# Antibody substitutions against a bacterial HEAT repeat domain-containing protein

The target is a bacterial HEAT repeat domain-containing protein.

Target sequence: MNFVVQSLIQDLENMGRFASAVSKSEWQDKWTVLNSLEPAEYNAVSKACDDNPFRKKAWDLALAHDPDPAKTARKSAFEGLIKI

Starting Fv, with heavy (HC) and light (LC) chains each numbered sequentially: VH: QVQLVQSGAEVKKPGASVKVSCKASGYNFLRGRYHWVRQAPGQGLEWMGTILPKLDYTNYAQKFQGRVSMTRDTSTSTVYMELSSLRYEDTAVYYCARGVGHFSRSGGGFHRRYDDYWGQGTLVTVSS VL: QSVLTQPASVSGSPGQSITISCTGTSSDVEILDYVSWYQQHPGKAPKLMIYEVSKRASGVSSRFSGSKSGNTASLTISGLQAEDEADYYCFSNTADGKKVFGGGTKLTVL

Predicted starting complex, target first:
């Protein structure tokens, strides 16, 4: 298990345990890290979160905090058209 | 448009060091994951290491451990690879590459695609 | 000495289908769960074709497909065209989390 995956799992557990003290920008930072994961890393973190309620809570909160949802939506739509 | 522009070709003597730059544009630098990959003339691709600028995290191939250093400068959106104690066999084209994940907001909750982007390559020649 | 073994070369005629294999060691059955395939034309940077075994990267023709069975991943190119002549590399994580390329396969279109 690489360091990025291990560190992120530990961060998510702590953030879930103390979620009311975690700021919006901290959730957005984790959204960004999750968005940078390779598929193997993402699935490893996802699996680790399924096994722990604090991690699962943090996972859901982080993924809900897209720092620029309008830009993400436009990018996805544009790239979908290119594929077709 | 994501773009990775590398520094120009270099000629070095054995025992010297080389530092290659890779400037990223067209996407958020801190959302990137950057790999360095080299290719000796007529040979295959060889992964050298990875830097994740957001965390200042590096992971080096064992072959290069102790000789390679990967760094970043967030103010210029640039990653660097420095290879020391150069040998003739280090003659290669050095590439930087960036991986980008894309999230979907549909019921899956996970990115549906992963793209990467490559720099143009930097030829480093080690000769006397 | 790559942990991912590819044939040195394959060839086919225009319109045929060809398959390039990428075999991991029998002791690391998960090494290919996240295999990617790269295409490289002479003098050019590699281009990602397939990731996560079978997903096509943006703009990649449906003529390219990927699969895995046991410890062997395969890249299949159907309707072979002259521009498919290139070097192809598989790439994946090792069991210890390090990244590795296969040795590469030269595809010749006759």
């Amino acid at each position: 298990m690489n360091f990025v995956v291990q560190s992120l799992i530990q961060d998510l557990e702590n953030m879930g345990r103390f979620a009311s003290a975690v700021s919006k920008s901290e959730w957005q930072d984790k959204w960004t890290v999750l968005n940078s994961l390779e598929p193997a890393e993402y699935n490893a973190v996802s699996k680790a979160c399924d096994d722990n309620p604090f991690r699962k809570k943090a996972w859901d909160l982080a993924l809900a905090h897209d720092p620029d949802p309008a830009k993400t939506a436009r990018k996805s739509a544009f790239e979908g058209l290119i594929k077709i | 448009q994501v773009q990775l522009v590398q520094s120009g070709a270099e000629v070095k003597k054995p025992g010297a060091s080389v530092k290659v730059s890779c400037k990223a544009s067209g996407y958020n630098f801190l959302r990137g994951r950057y790999h360095w990959v080299r290719q000796a003339p007529g040979q295959g691709l060889e992964w050298m290491g990875t830097i994740l600028p957001k965390l200042d995290y590096t992971n080096y191939a064992q072959k290069f451990q102790g000789r390679v250093s990967m760094t970043r400068d967030t103010s210029t959106s640039t990653v660097y690879m420095e290879l020391s104690s150069l040998r003739y066999e280090d003659t290669a084209v050095y590439y930087c590459a960036r991986g980008v994940g894309h999230f979907s907001r549909s019921g899956g909750g996970f990115h549906r695609r992963y793209d990467d982007y490559w720099g143009q390559g930097t030829l480093v020649t080690v000769s006397s | 000495q790559s942990v991912l073994t590819q044939p040195a070369s394959v060839s086919g005629s225009p319109g045929q289908s060809i398959t390039i294999s990428c075999t991991g060691t029998s002791s690391d059955v998960e090494i290919l769960d996240y295999v990617s395939w790269y295409q490289q034309h002479p003098g050019k940077a590699p281009k990602l074709m397939i990731y996560e075994v079978s997903k096509r990267a943006s703009g990649v023709s449906s003529r390219f497909s990927g699969s895995k069975s046991g410890n062997t991943a395969s890249l299949t190119i159907s309707g072979l065209q002259a521009e498919d002549e290139a070097d192809y590399y598989c790439f994946s994580n090792t069991a210890d989390g390090k990244k590795v390329f296969g040795g590469g396969t030269k595809l010749t279109v006759l």

All structures and binding effects here are computed predictions, and none has been tested experimentally.

## HC F103G / LC K99T

Substituting HC F103G in CDR-H3 and LC K99T in CDR-L3 had a negative predicted effect. The variant gave up an aromatic ring and a positive charge, but neither it nor the starting design could be placed reliably on the target, so contacts could not explain the result. The starting design remained the reference.

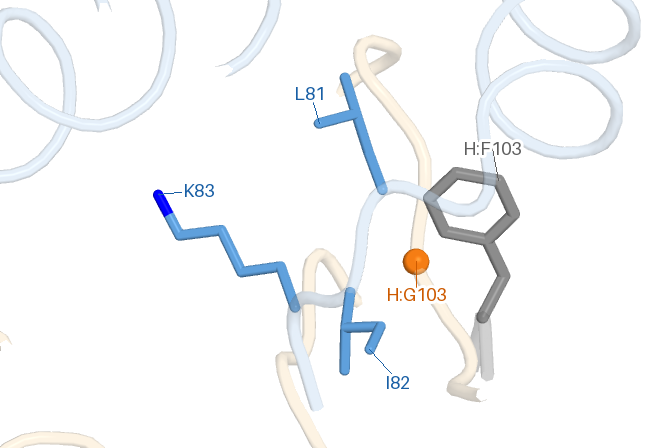
HC F103G near target L81, I82 and K83, with the old binder laid onto the new pose (old side chain gray, new orange, target residues blue). The close-ups each come from a single predicted structure, whose polar contacts are dashed; the text goes by what most predictions agree on, which may be fewer bonds.

## HC G101L/R112Y

The CDR-H3 pair HC G101L/R112Y brought a large predicted gain and became the reference. A well-defined pose emerged. HC L101 lay against target N35, L37, P39 and Y42 and hydrogen-bonded to N35 through its backbone. HC Y112 also packed against target P39 and Y42, and hydrogen-bonded to N43. Leucine and tyrosine plausibly covered this partly nonpolar patch better than glycine and arginine could, though their separate shares were unresolved.

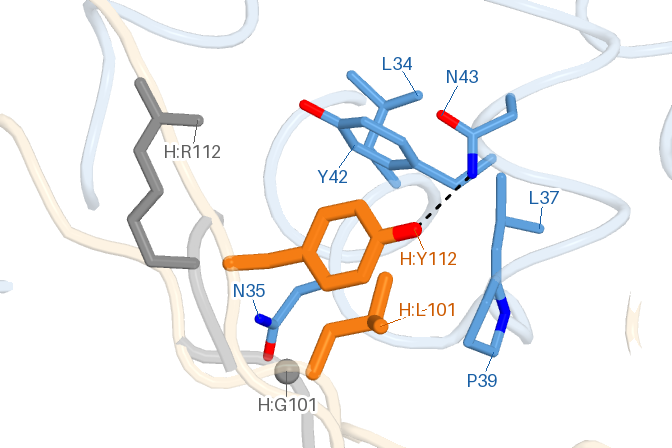
HC G101L/R112Y with target L34, N35, L37, P39, Y42 and N43.

## HC R31L / LC Y34I

Predicted affinity was far lower with HC R31L in CDR-H1 and LC Y34I in CDR-L1. In the reference, HC R31 rested against target W31 and N35, hydrogen-bonding to the latter, while LC Y34 contacted target P39, A40 and N43 and hydrogen-bonded to N43. Neither replacement side chain could form hydrogen bonds, and the pose became uncertain. Either substitution, or both, could have been responsible.

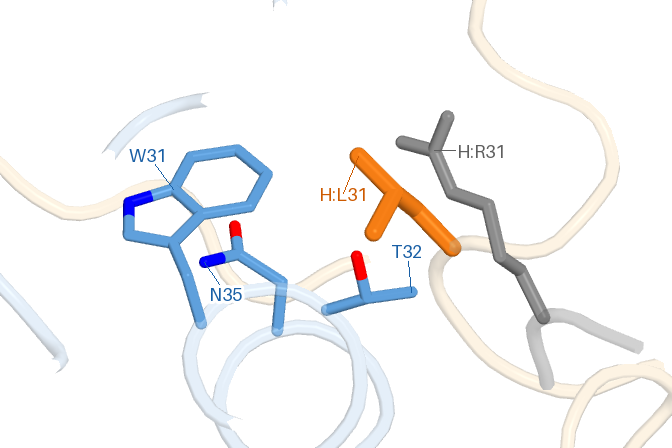
HC R31L with target W31, T32 and N35.

## LC Y34P

On its own, LC Y34P caused a large predicted loss. No dependable pose remained once the tyrosine over target P39, A40 and N43 was gone. Like isoleucine, proline lacks both the broad ring and the hydroxyl, suggesting that this site benefits from packing combined with a hydrogen bond. Proline may also have distorted CDR-L1.

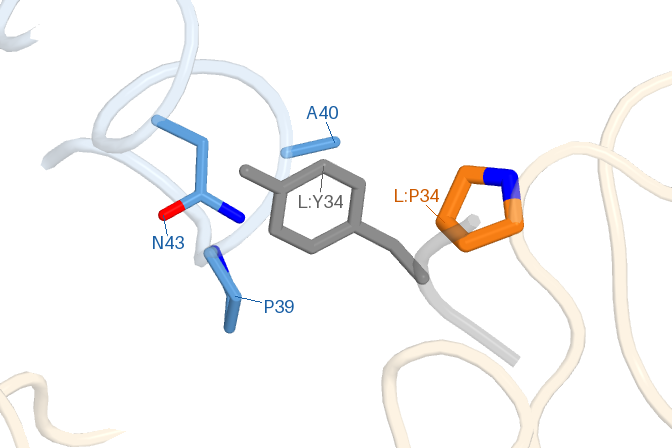
LC Y34P with target P39, A40 and N43.

## LC A95S

LC A95S, in CDR-L3, left predicted affinity about the same, and the reference was kept. The alanine had touched target A40 and made a backbone hydrogen bond to target N2, whereas serine had no consistent contact. Elsewhere, HC R113 no longer sat near the like-charged target K75. These changes may have offset each other, or may each have mattered little.

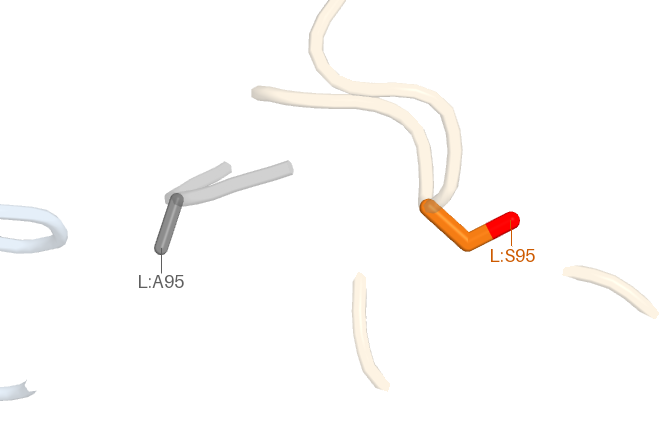
LC A95S, with the old binder laid onto the new pose and no target residue close enough to draw.

## HC Y112G

The HC Y112G variant was far inferior by the score. Glycine removed the side chain that had packed against target P39 and Y42 and bonded to N43, and the model no longer settled on a pose. Since HC L101 was still present, leucine alone was evidently insufficient with glycine at HC 112. Added loop flexibility may have contributed.

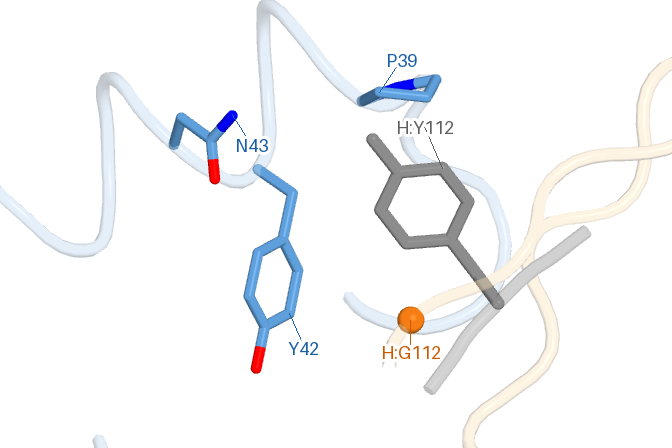
HC Y112G with target P39, Y42 and N43.

## HC L52I

A predicted gain followed HC L52I in CDR-H2, and this variant became the reference. Leucine had packed against target V4, while isoleucine only grazed V4 and S36, so closer contact did not explain the result. Isoleucine branches nearer the backbone and may have suited the local shape of the loop.

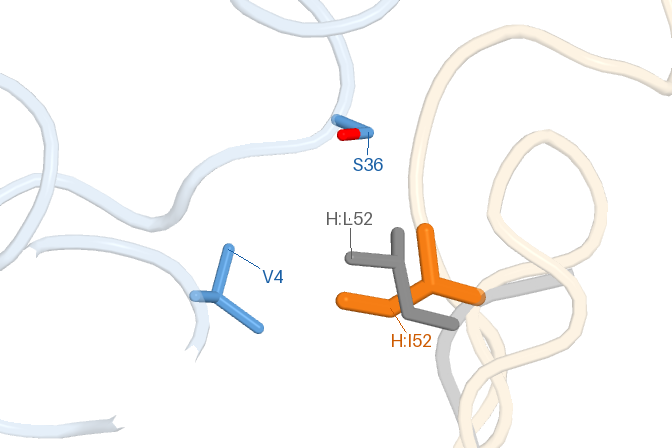
HC L52I with target V4 and S36.

## LC G97S

The predicted effect of LC G97S in CDR-L3 was neutral, so it was not carried forward. Glycine had no persistent contact with the target, and serine merely brushed target N2. A small polar group at this edge of the interface apparently added little.

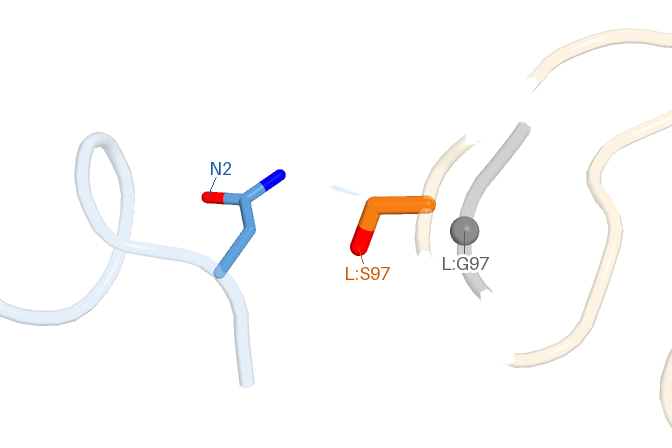
LC G97S with target N2.

## HC L30P/R113S

Combining HC L30P in CDR-H1 with HC R113S in CDR-H3 lowered predicted affinity. Proline, like the leucine before it, only just reached target T32. Serine lost the salt bridge from HC R113 to target E79, and HC K54 also stopped packing against target V33. The missing charge pair was a plausible cause, but an effect of proline on CDR-H1 could not be excluded.

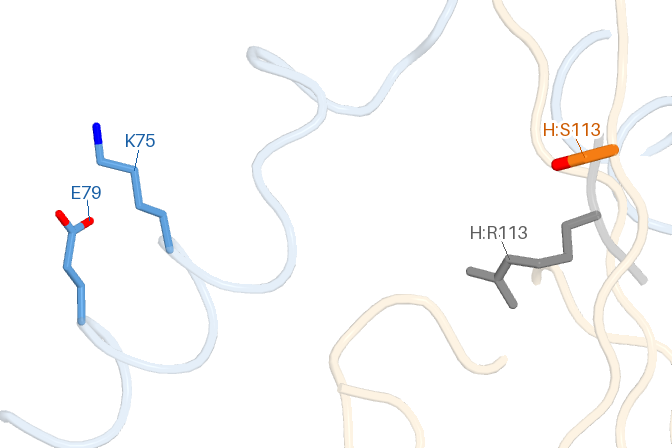
HC R113S with target K75 and E79.

## HC Y57H / LC K99G

The predicted effect of HC Y57H in CDR-H2 together with LC K99G was strongly negative. HC Y57 had covered the hydrophobic target residues F3 and V4, and LC K99 had formed a salt bridge with target E38. Histidine is smaller and more polar than tyrosine, and glycine cannot pair with a carboxylate. The variant had no reliable pose, and the loss could not be assigned to either substitution alone.

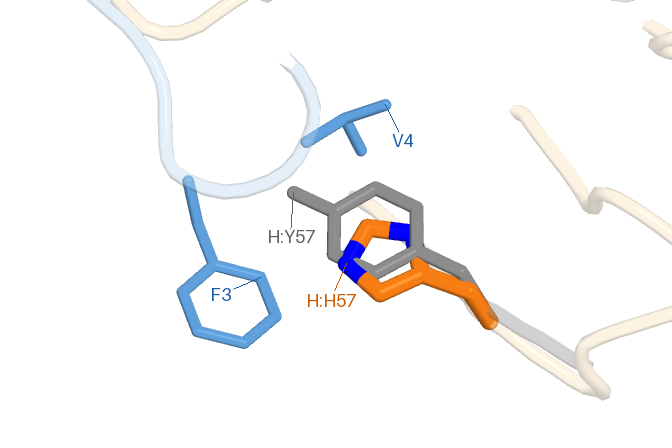
HC Y57H with target F3 and V4, the variant laid onto the earlier design's pose.

## HC L101P

HC L101P produced a large predicted loss. Leucine had contacted target N35, L37, P39 and Y42, with its backbone hydrogen-bonding to N35. Proline kept only the packing against N35; its compact ring and missing amide hydrogen probably explained the lost reach and bonding.

The surroundings shifted too. HC Y112 traded its hydrogen bond to target N43 for one to the target L37 backbone. New packing of HC Y114 against target E38, and of LC Y34 against target N43, did not compensate.

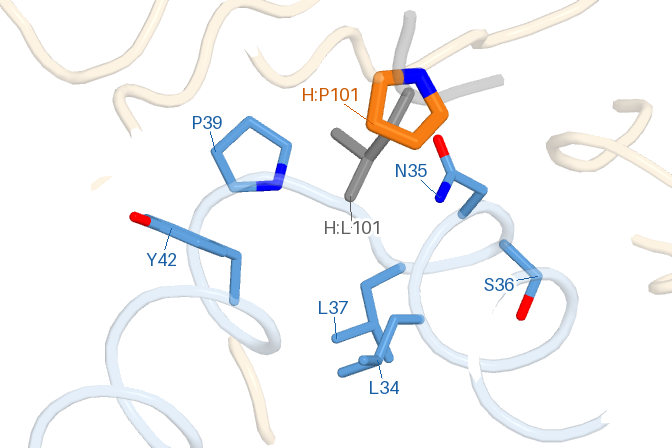
HC L101P with target L34, N35, S36, L37, P39 and Y42.

## HC G99L

Predicted affinity was higher with HC G99L, at the base of CDR-H3, making this the new reference. Neither glycine nor leucine consistently touched the target, but HC Y114 gained packing against target E38. The benefit was probably indirect: leucine may have filled space within the antibody or restricted the loop's motion.

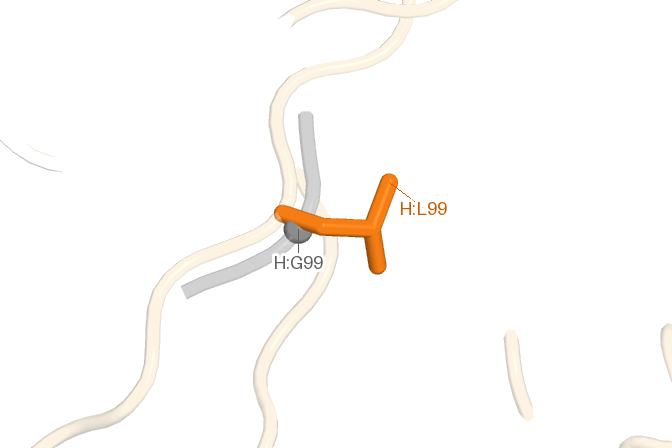
HC G99L, with no target residue close enough to draw.

## HC I52L

The reversion HC I52L was inferior by the score. Leucine packed against target V4 and S36, which isoleucine had touched only lightly, so fuller contact again went with the poorer prediction. The preference for isoleucine thus held both with and without HC G99L, although the contacts did not account for it.

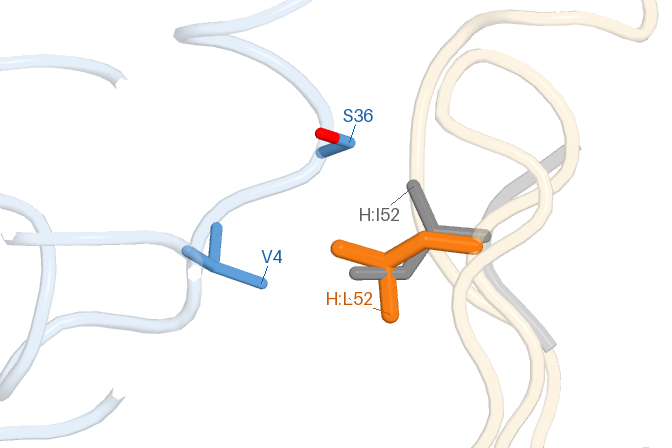
HC I52L with target V4 and S36.

## HC F110Y

With HC F110Y in CDR-H3, predicted affinity was essentially unchanged, and the reference kept phenylalanine. Both rings lay against target L63. The added hydroxyl found no hydrogen-bond partner on the target, suggesting that the ring was what this nonpolar site used.

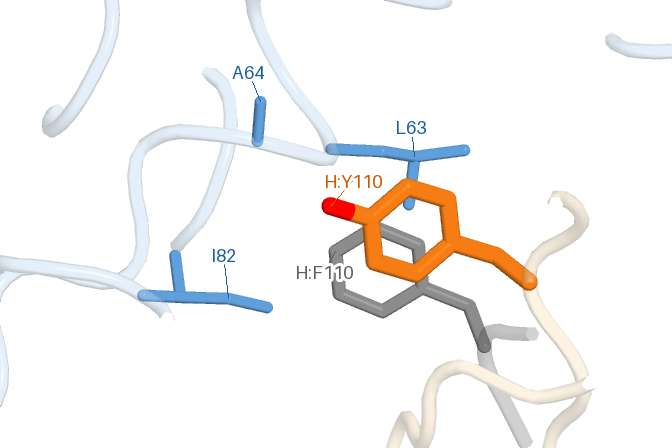
HC F110Y with target L63, A64 and I82.

## HC Y112W

HC Y112W had a negative predicted effect. Tryptophan retained the packing against target P39 and Y42 but lost the hydrogen bond to N43. HC R31 left target W31, gaining a hydrogen bond to N35, a salt bridge with D66 and contact with P67. Meanwhile, HC R33 lost its packing against target L37, and HC L101 against target P39.

The larger ring may have displaced its neighbors. Together with the milder loss than for glycine, this suggested that an aromatic ring preserved the pose, while tyrosine's size and hydroxyl fitted best.

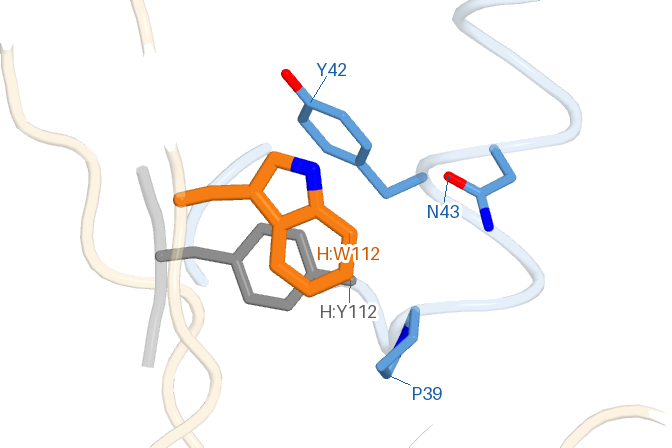
HC Y112W with target P39, Y42 and N43.

## HC Y114N

Predicted affinity fell sharply with HC Y114N in CDR-H3. Tyrosine had packed against target E38 and P39, and with asparagine the pose became uncertain. The short polar side chain probably could neither cover that surface nor support the surrounding loop.

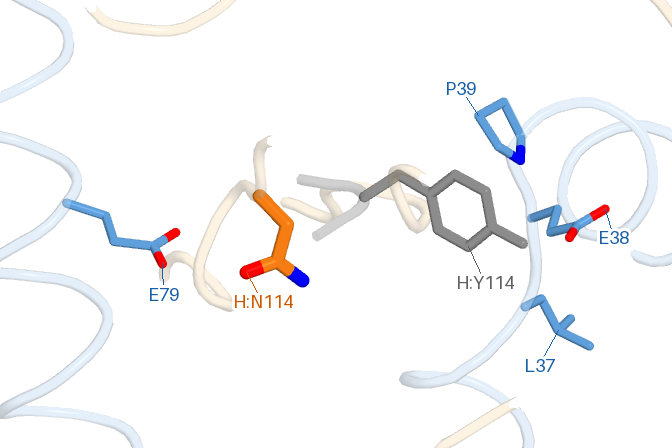
HC Y114N with target L37, E38, P39 and E79.

## The best design and what the predictions favor

The best design carried HC L52I/G99L/G101L/R112Y and an unchanged LC. It was far superior to the start by the score, with a confidently modeled interface.

Final sequences: VH: QVQLVQSGAEVKKPGASVKVSCKASGYNFLRGRYHWVRQAPGQGLEWMGTIIPKLDYTNYAQKFQGRVSMTRDTSTSTVYMELSSLRYEDTAVYYCARLVLHFSRSGGGFHYRYDDYWGQGTLVTVSS VL: QSVLTQPASVSGSPGQSITISCTGTSSDVEILDYVSWYQQHPGKAPKLMIYEVSKRASGVSSRFSGSKSGNTASLTISGLQAEDEADYYCFSNTADGKKVFGGGTKLTVL

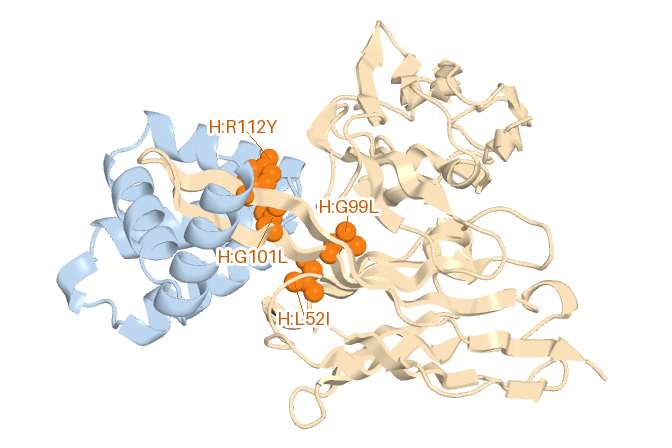
The whole final complex, with the target pale blue, the binder pale orange and side chains that differ from the start as orange spheres.

The predictions favor a binder centered on target N35 through N43, where a short loop joins two helices. At HC 101, they favor leucine, which spans target L37, P39 and Y42 while its backbone bonds to N35. Tyrosines at HC 112, HC 114 and LC 34 surround target P39, with HC Y112 and LC Y34 also hydrogen-bonding to target N43.

Around this core, nonpolar and aromatic side chains meet hydrophobic patches. HC F103 covers target W31, L34, Y42 and L63, either phenylalanine or tyrosine at HC 110 meets target L63, and HC L55 and Y57 meet target V4. Positive side chains match the acidic residues: HC R33 pairs with target E38 and E41, HC K54 with target D29, HC R113 with target E79, and LC K99 with target E38. These charge pairs are less certain requirements, since none was tested alone.

The predictions also favor isoleucine at HC 52 and leucine at HC 99, possibly for loop support, as neither makes much direct contact. They argue against proline at HC 101 or LC 34, small replacements for the central tyrosines, and the bulkier tryptophan at HC 112.